# Mutations in a minibinder against FliJ

The binder covered the side of two neighbouring helices, and the loop joining them, in the flagellar export protein FliJ from Armatimonas sp. On this surface, alanine, leucine, isoleucine and tyrosine side chains formed a largely nonpolar strip bordered by polar and charged residues.

Target sequence: MRRFRFRLETLLRVRNMAEQQAQAALSEAERGVASAERALTQILQEREQHRAYYARLQEQRTPDMALITASCQYTDIIEESLEAQRQQVRLALELRDTRRDALKHCRQECEVLEKLKSKKHQQHQQEAAAEEQAWLDEVAILRLSRA

Starting minibinder, 63 residues: SRKRDLIAAIFELLRLIRSLMASGGGSFARPRPLPSQVFQAFKEIDEAEDEDEDEDEDEDEDE

Here is the predicted structure of the unmutated complex.
Amino acid sequence: MRRFRFRLETLLRVRNMAEQQAQAALSEAERGVASAERALTQILQEREQHRAYYARLQEQRTPDMALITASCQYTDIIEESLEAQRQQVRLALELRDTRRDALKHCRQECEVLEKLKSKKHQQHQQEAAAEEQAWLDEVAILRLSRA
Amino acid sequence: SRKRDLIAAIFELLRLIRSLMASGGGSFARPRPLPSQVFQAFKEIDEAEDEDEDEDEDEDEDE
Repeated sequence: MRRFRFRLETLLRVRNMAEQQAQAALSEAERGVASAERALTQILQEREQHRAYYARLQEQRTPDMALITASCQYTDIIEESLEAQRQQVRLALELRDTRRDALKHCRQECEVLEKLKSKKHQQHQQEAAAEEQAWLDEVAILRLSRA
Repeated sequence: SRKRDLIAAIFELLRLIRSLMASGGGSFARPRPLPSQVFQAFKEIDEAEDEDEDEDEDEDEDE
């Protein structure tokens, strides 16, 4: 009985490698999303800290106008940084979605070949069983002829 | 005074941050600790404001 050999095994290995590369690219993109979201959270925390400071400054009896000006400029920088970082989060999410779709495509290609391999393996097993039965029938016929 | 020095430092930090943001290429290469340094400088002004108001008259009398 011959061993099962899948004629597209090399192609299946190539597709599995492509799937592994797509998974790694998705994982990298997911880390990029997490990093961008952490940066956004840090800027939001800076904004809240400055708002608390500004509220205390507004409650002082004689606020320094230079301090007010500096605080307003810092607020503007924080808001500009927030908008820039929100754009970075959007870009990271788009890349993750692109990598997710690429992985989905790679998995579908692997799935097709895996199903074909399974079908060919089952056909091979059925052929081996038929050969064994034919041999057993031949042996049984020879035993009857002796009788 | 220390308060005035800190305010000047804040304006210089803000100018530096805006320059880095305007360059575009620096936005992904520059770490975020510069904005945190601005916040700490604001906190130090509260402490310096109290100290400078009390201490300016005392420092003129040293022998």

The binder met this surface with two helices and the loop between them. All structures and outcomes described here were computed from models of the interface, and none was measured. Each design was made from, and compared with, the best one so far, called the working design. All mutations were in the binder.

## Design 1: R18→L

Binder R18, in helix 1, lay against target I77 and formed a salt bridge with target E80. In the complex, R18→L was predicted to reduce affinity greatly. The variant could not be placed on the target with confidence. Leucine is nonpolar enough to suit an isoleucine neighbour but cannot pair with a carboxylate, so loss of the salt bridge was a likely cause. The starting sequence remained the working design.

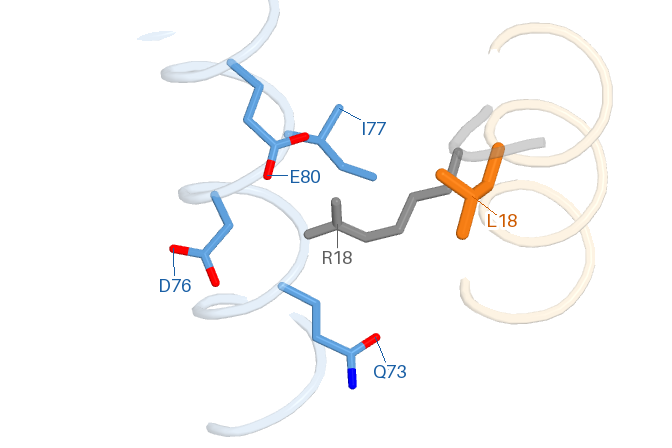
R18→L overlaid on the earlier pose, with the old side chain in gray, the new one in orange and target Q73, D76, I77 and E80 in blue. These views use one predicted model apiece and draw its polar contacts as dashes; some don't hold up in repeat predictions, and the text doesn't count them.

## Design 2: F39→P and D46→E

In binder helix 2, F39 rested on target Q49, and D46 only grazed target Y53 and R56. Together, F39→P and D46→E were predicted to make the binder bind better, and this variant became the working design.

Binder P39 now met target E46 and Y74, while binder E46 lay against target Y53 and R56 and formed a salt bridge with the arginine. Elsewhere, binder M21 gained target I77 and binder L34 gained target E46 and S81, although the backbone hydrogen bond from binder P35 to target Y74 was lost. The extra methylene of glutamate probably brought its charge within reach of the arginine, and proline may have settled the start of helix 2. This comparison did not separate the two effects.

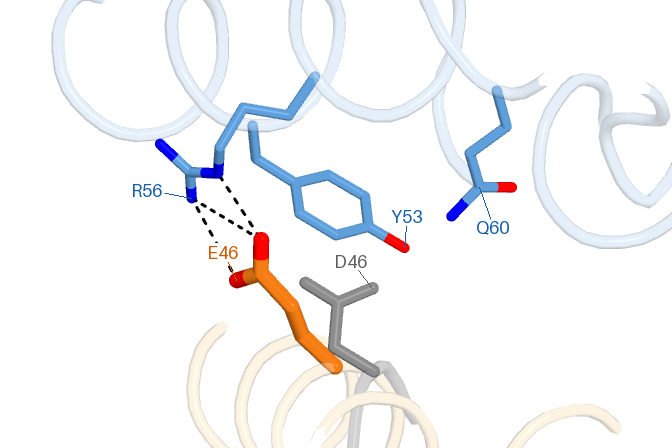
D46→E beside target Y53, R56 and Q60.

## Design 3: M21→L and I45→V

Binder M21 touched target I77 and E80 from helix 1, and binder I45 touched target L67 from helix 2. With M21→L and I45→V introduced, binding was expected to be impaired, and neither was kept. L21 made only marginal contact with the same neighbours, whereas V45 still reached target L67. Binder K3 no longer packed against target D64, and binder E49 lost a hydrogen bond to target Q60. Both replacements have less reach, which may have loosened the fit.

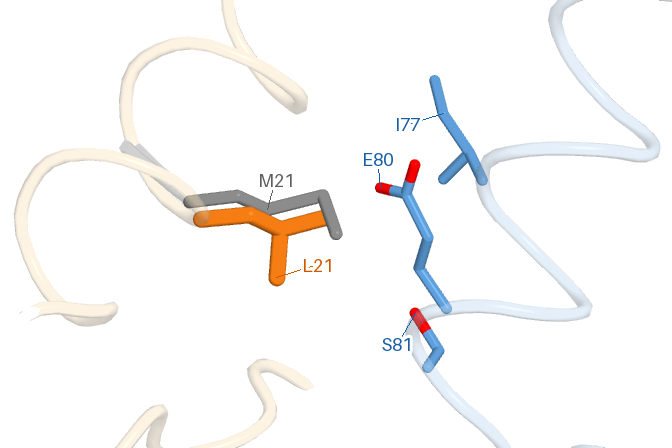
M21→L beside target I77, E80 and S81.

## Design 4: I17→L and F42→Y

Binder I17, in helix 1, leaned on target I77. Binder F42, in helix 2, sat among target H50, Y53, L67, A70, S71 and Y74. The variant with I17→L and F42→Y had much lower predicted affinity and was discarded. No reliable binding arrangement emerged. An added hydroxyl may have been hard to accommodate in so enclosed a site, but the altered branching at position 17 could also have contributed.

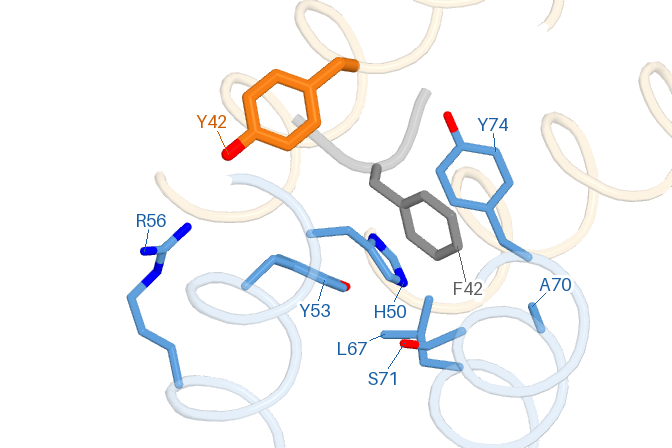
F42→Y overlaid on the earlier pose, among target H50, Y53, L67, A70, S71 and Y74.

## Design 5: R18→Y and P33→Q

Binder R18 engaged target I77 and E80, while P33, in the binder loop, had no consistent partner. R18→Y and P33→Q were predicted to make the binder bind far worse, so the working design stood. The variant's position on the target was uncertain. Tyrosine, like leucine before it, removed the positive charge facing target E80, which may have been enough to explain the result. Replacing proline could also have made the loop more flexible.

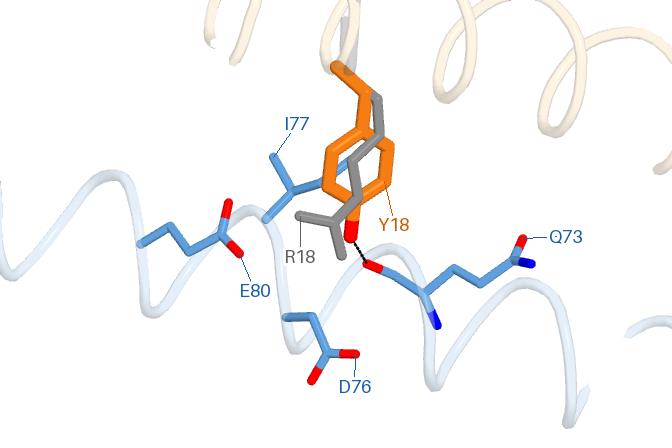
R18→Y near target Q73, D76, I77 and E80.

## Design 6: F11→N and I45→V

Binder F11, in helix 1, covered target A66, T69 and A70, and binder I45 lay on target L67. When F11→N and I45→V were introduced, the computed result was a severe impairment, and both were dropped. The model gave no dependable placement. A small, polar asparagine would be expected to cover the target's methyl groups poorly compared with a phenyl ring. However, I45→V had also appeared in the unfavorable design 3, and its share of the loss was unknown.

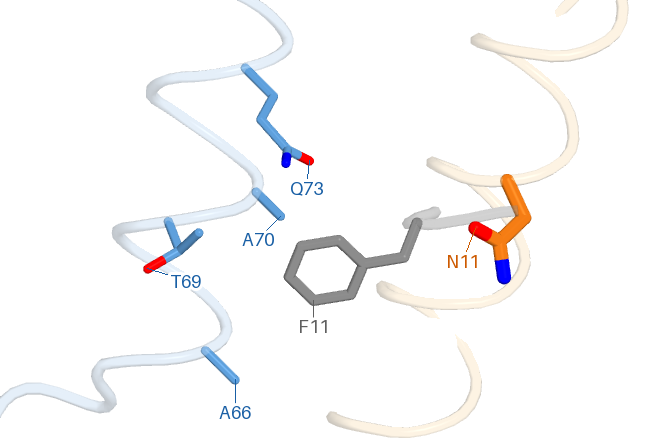
F11→N near target A66, T69, A70 and Q73.

## Design 7: E53→A

Binder E53, in the acidic stretch of helix 2, made no lasting contact with the target. E53→A was an affinity-neutral change in the prediction and was not carried forward. Alanine found no partner either. The position probably lay too far from the interface for its charge or size to matter much.

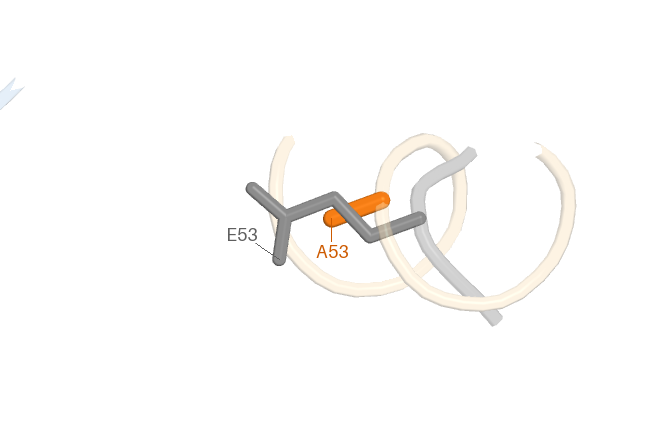
E53→A, with no target residue close enough to be drawn.

## Design 8: I10→K and E49→T

Binder I10, in helix 1, brushed target A70, and binder E49, in helix 2, was hydrogen-bonded to target Q60. I10→K with E49→T made modelled binding much worse, and the pair was set aside. The complex was too uncertain for contacts to be read. Lysine may have put a charge into nonpolar packing at the edge of the interface, and threonine may have been too short to reach the glutamine. Neither mutation was tried alone.

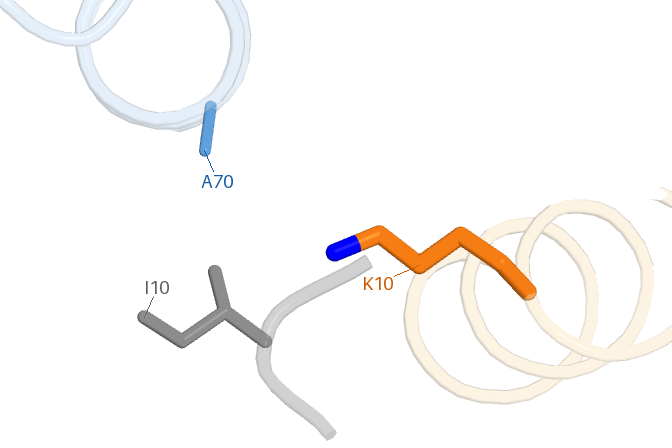
I10→K overlaid on the earlier pose, near target A70.

## Design 9: R32→V

R32, in the binder loop, had no stable contact with the target. With R32→V introduced, binding was predicted to improve, and the mutation joined F39→P and D46→E in the working design.

V32 itself only skimmed target S81, and the other differences lay around it. Binder M21 gained target S81 and binder P31 gained target Q85, while binder L34 lost target E46. The benefit therefore appeared to be indirect. A compact, β-branched residue restricts the backbone more than arginine does, and it may have favored a loop shape that fitted this part of the target helix.

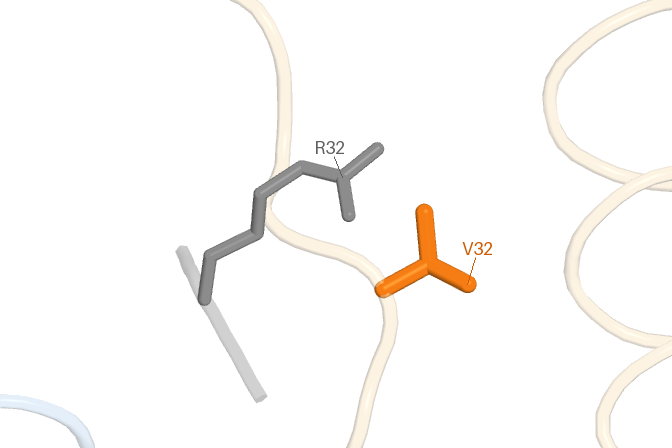
R32→V with the old binder overlaid on the new pose and no target residue close enough to be drawn.

## Design 10: F11→Q and R18→V

Binder F11 lay over target T69, A70 and Q73, and binder R18 still met target I77 and E80. The combination of F11→Q and R18→V was computed to be strongly affinity-reducing and was rejected. Q11 scarcely reached target A66 and A70, and V18 kept the contact with target I77 but had no salt bridge. Binder L34 regained target E46, and binder P31 lost target A84. Helix 1 had given up both aromatic packing and a charge pair, and either loss could have mattered.

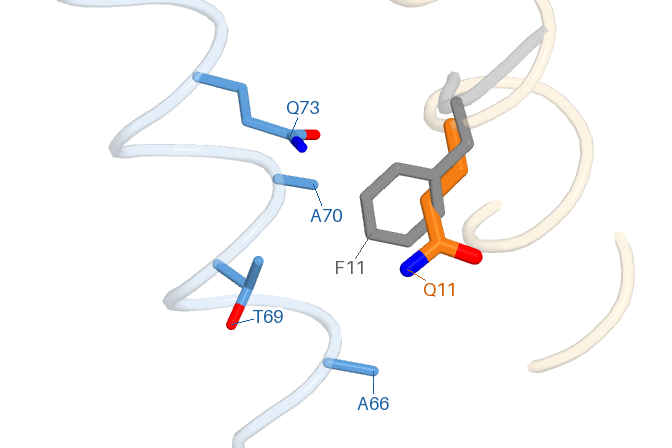
F11→Q beside target A66, T69, A70 and Q73.

## Design 11: M21→Q and P39→F

In the working design, binder M21 rested on target S81 and binder P39 on target E46. M21→Q and the reversion P39→F were predicted to make the binder bind far worse, and neither was retained. Q21 lay at the limit of contact with target I77, E80 and S81. F39 returned to target Q49, and binder L34 picked up target E46. Glutamine resembles methionine in length, but its polar amide may have packed less well. This design alone could not apportion the loss.

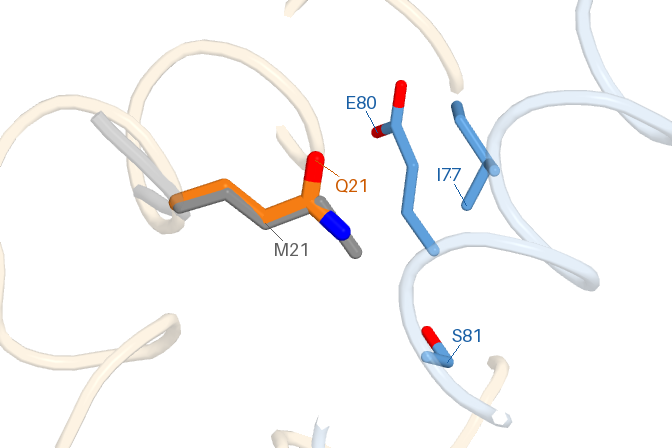
M21→Q beside target I77, E80 and S81.

## Design 12: P39→F

Binder P39, which contacted target E46, was next reverted on its own. With P39→F introduced, the prediction was impaired binding, so proline stayed. F39 again lay on target Q49, and binder L34 gained target E46 and I78, yet this added packing did not compensate. Proline's advantage may therefore have come from the backbone, since its constrained ring is well suited to the first turn of a helix. The milder loss than in design 11 also suggested that M21→Q had carried a cost there.

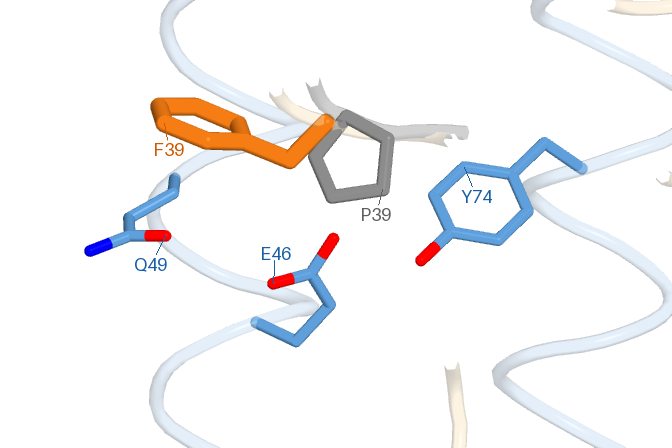
P39→F beside target E46, Q49 and Y74.

## Design 13: F28→Q

F28, in the binder loop, had no regular partner on the target. In the modelled complex, F28→Q left affinity about the same, and the working design was unchanged. Q28 made only glancing contact with target Q88. This phenylalanine apparently covered no useful target surface, so exchanging it for a polar residue cost little.

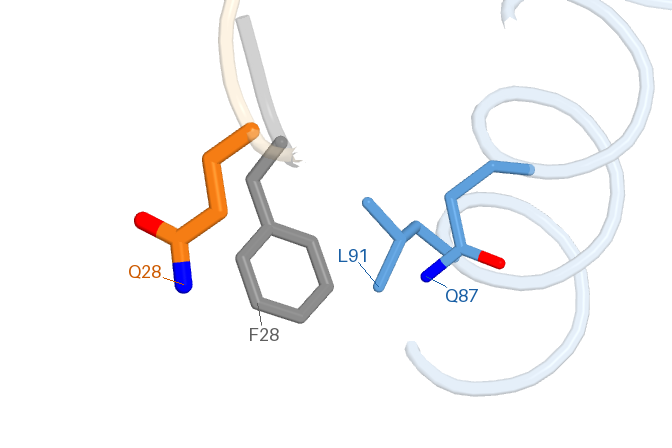
F28→Q near target Q87 and L91.

## Design 14: R18→V

Binder R18, lying on target I77 and paired with target E80, was here the only residue changed. R18→V was predicted to make the binder bind much worse, and arginine was kept. The variant had no trustworthy placement on the target. This mutation was thus sufficient for a large loss without the F11→Q that accompanied it in design 10. Leucine, tyrosine and valine differ in shape but all lack a positive charge, which pointed to the salt bridge as the common factor.

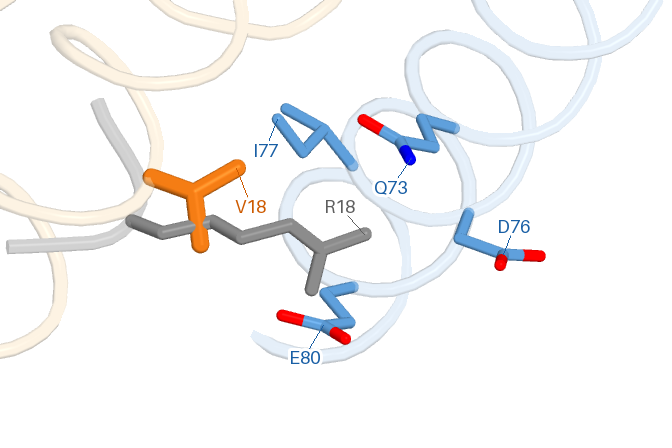
R18→V overlaid on the earlier pose, near target Q73, D76, I77 and E80.

## Design 15: G25→A and P39→F

G25, in the binder loop, made no persistent target contact, and binder P39 touched target E46. When G25→A and P39→F were introduced, binding was expected to be severely impaired, and the variant was not kept. A25 likewise had no partner, and F39 met target Q49. Binder M21 lost target S81, and binder P31 lost target A84 and Q85. P39→F alone had caused a smaller setback and none of these losses, so alanine probably added to the damage, perhaps by disfavoring a loop conformation that glycine adopts easily.

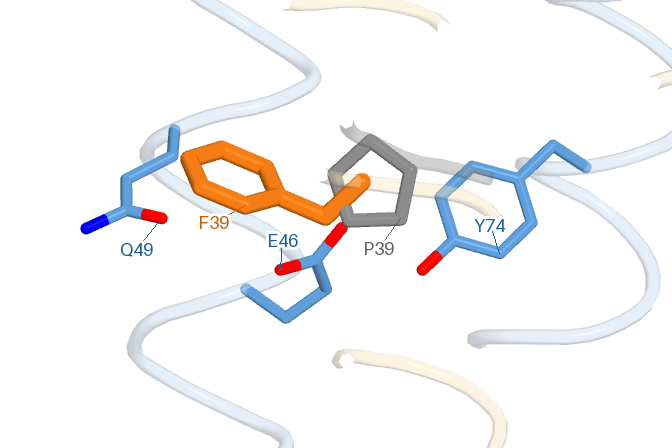
P39→F in the double mutant, beside target E46, Q49 and Y74.

## Design 16: F11→E

Binder F11 covered target T69, A70 and Q73. F11→E was an affinity-reducing change in the prediction and was not adopted. E11 held no steady contact with the target, probably because a carboxylate prefers water to this weakly polar patch. The result agreed with the asparagine and glutamine variants in suggesting a need for nonpolar bulk, although their larger losses had each involved a second mutation.

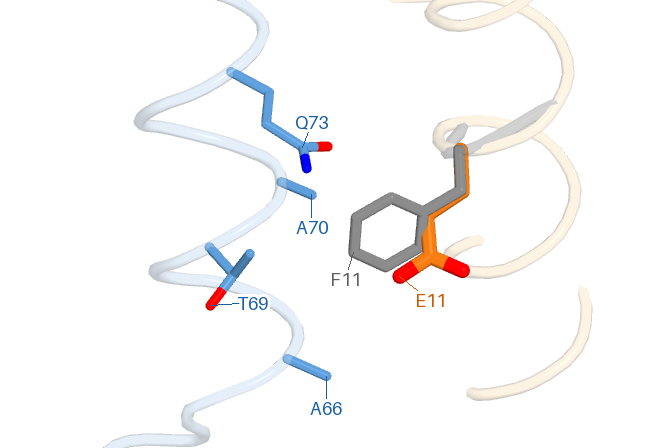
F11→E near target A66, T69, A70 and Q73.

## The design with R32→V, F39→P and D46→E

Design 9, which carried these three mutations, was the best overall. It was predicted to bind far better than the starting design, and its interface was modelled with moderate confidence.

Final sequence: SRKRDLIAAIFELLRLIRSLMASGGGSFARPVPLPSQVPQAFKEIEEAEDEDEDEDEDEDEDE

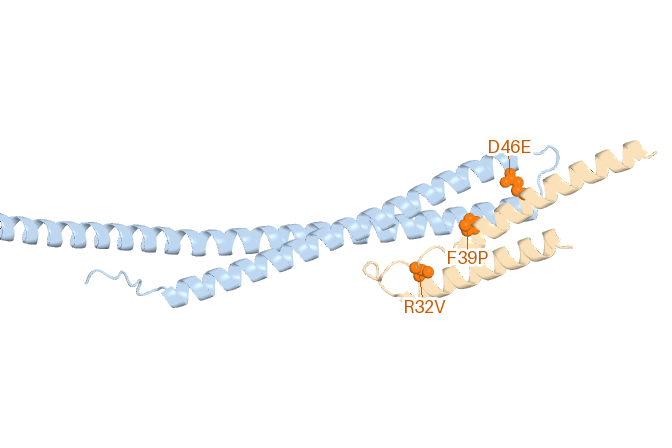
The whole final complex, with the target in pale blue, the binder in pale orange and the side chains changed by R32→V, F39→P and D46→E as orange spheres.

## What the predictions favored

The predictions favored a nonpolar binder face along the target strip from A66 to I77. Binder I7, F11, L14 and I17 supplied it from helix 1, and V38, F42 and I45 from helix 2, with F42 seated between the target helices. Of these, only F11 was mutated alone, and its ring was preferred to glutamate. Support for the others came from their contacts or from double mutants.

Around that face, long charged side chains matched the target's polar rim. The clearest case was binder R18 opposite target E80. Binder E46 also paired with target R56, binder K3 and R4 paired with target D64, and binder E49 was hydrogen-bonded to target Q60.

In and beside the binder loop, shape appeared to matter. Valine at 32 and proline at 39 were favored, as probably were methionine at 21 and glycine at 25, with binder P31 and L34 resting on the target. The mutations at binder positions 28 and 53 made little difference. The predictions argued against removing the charge at binder position 18, placing polar residues at 11 or 21, and replacing G25 or P39. Less certainly, they also disfavored a charge at 10, a hydroxyl on the ring at 42, and shorter side chains at 45 or 49.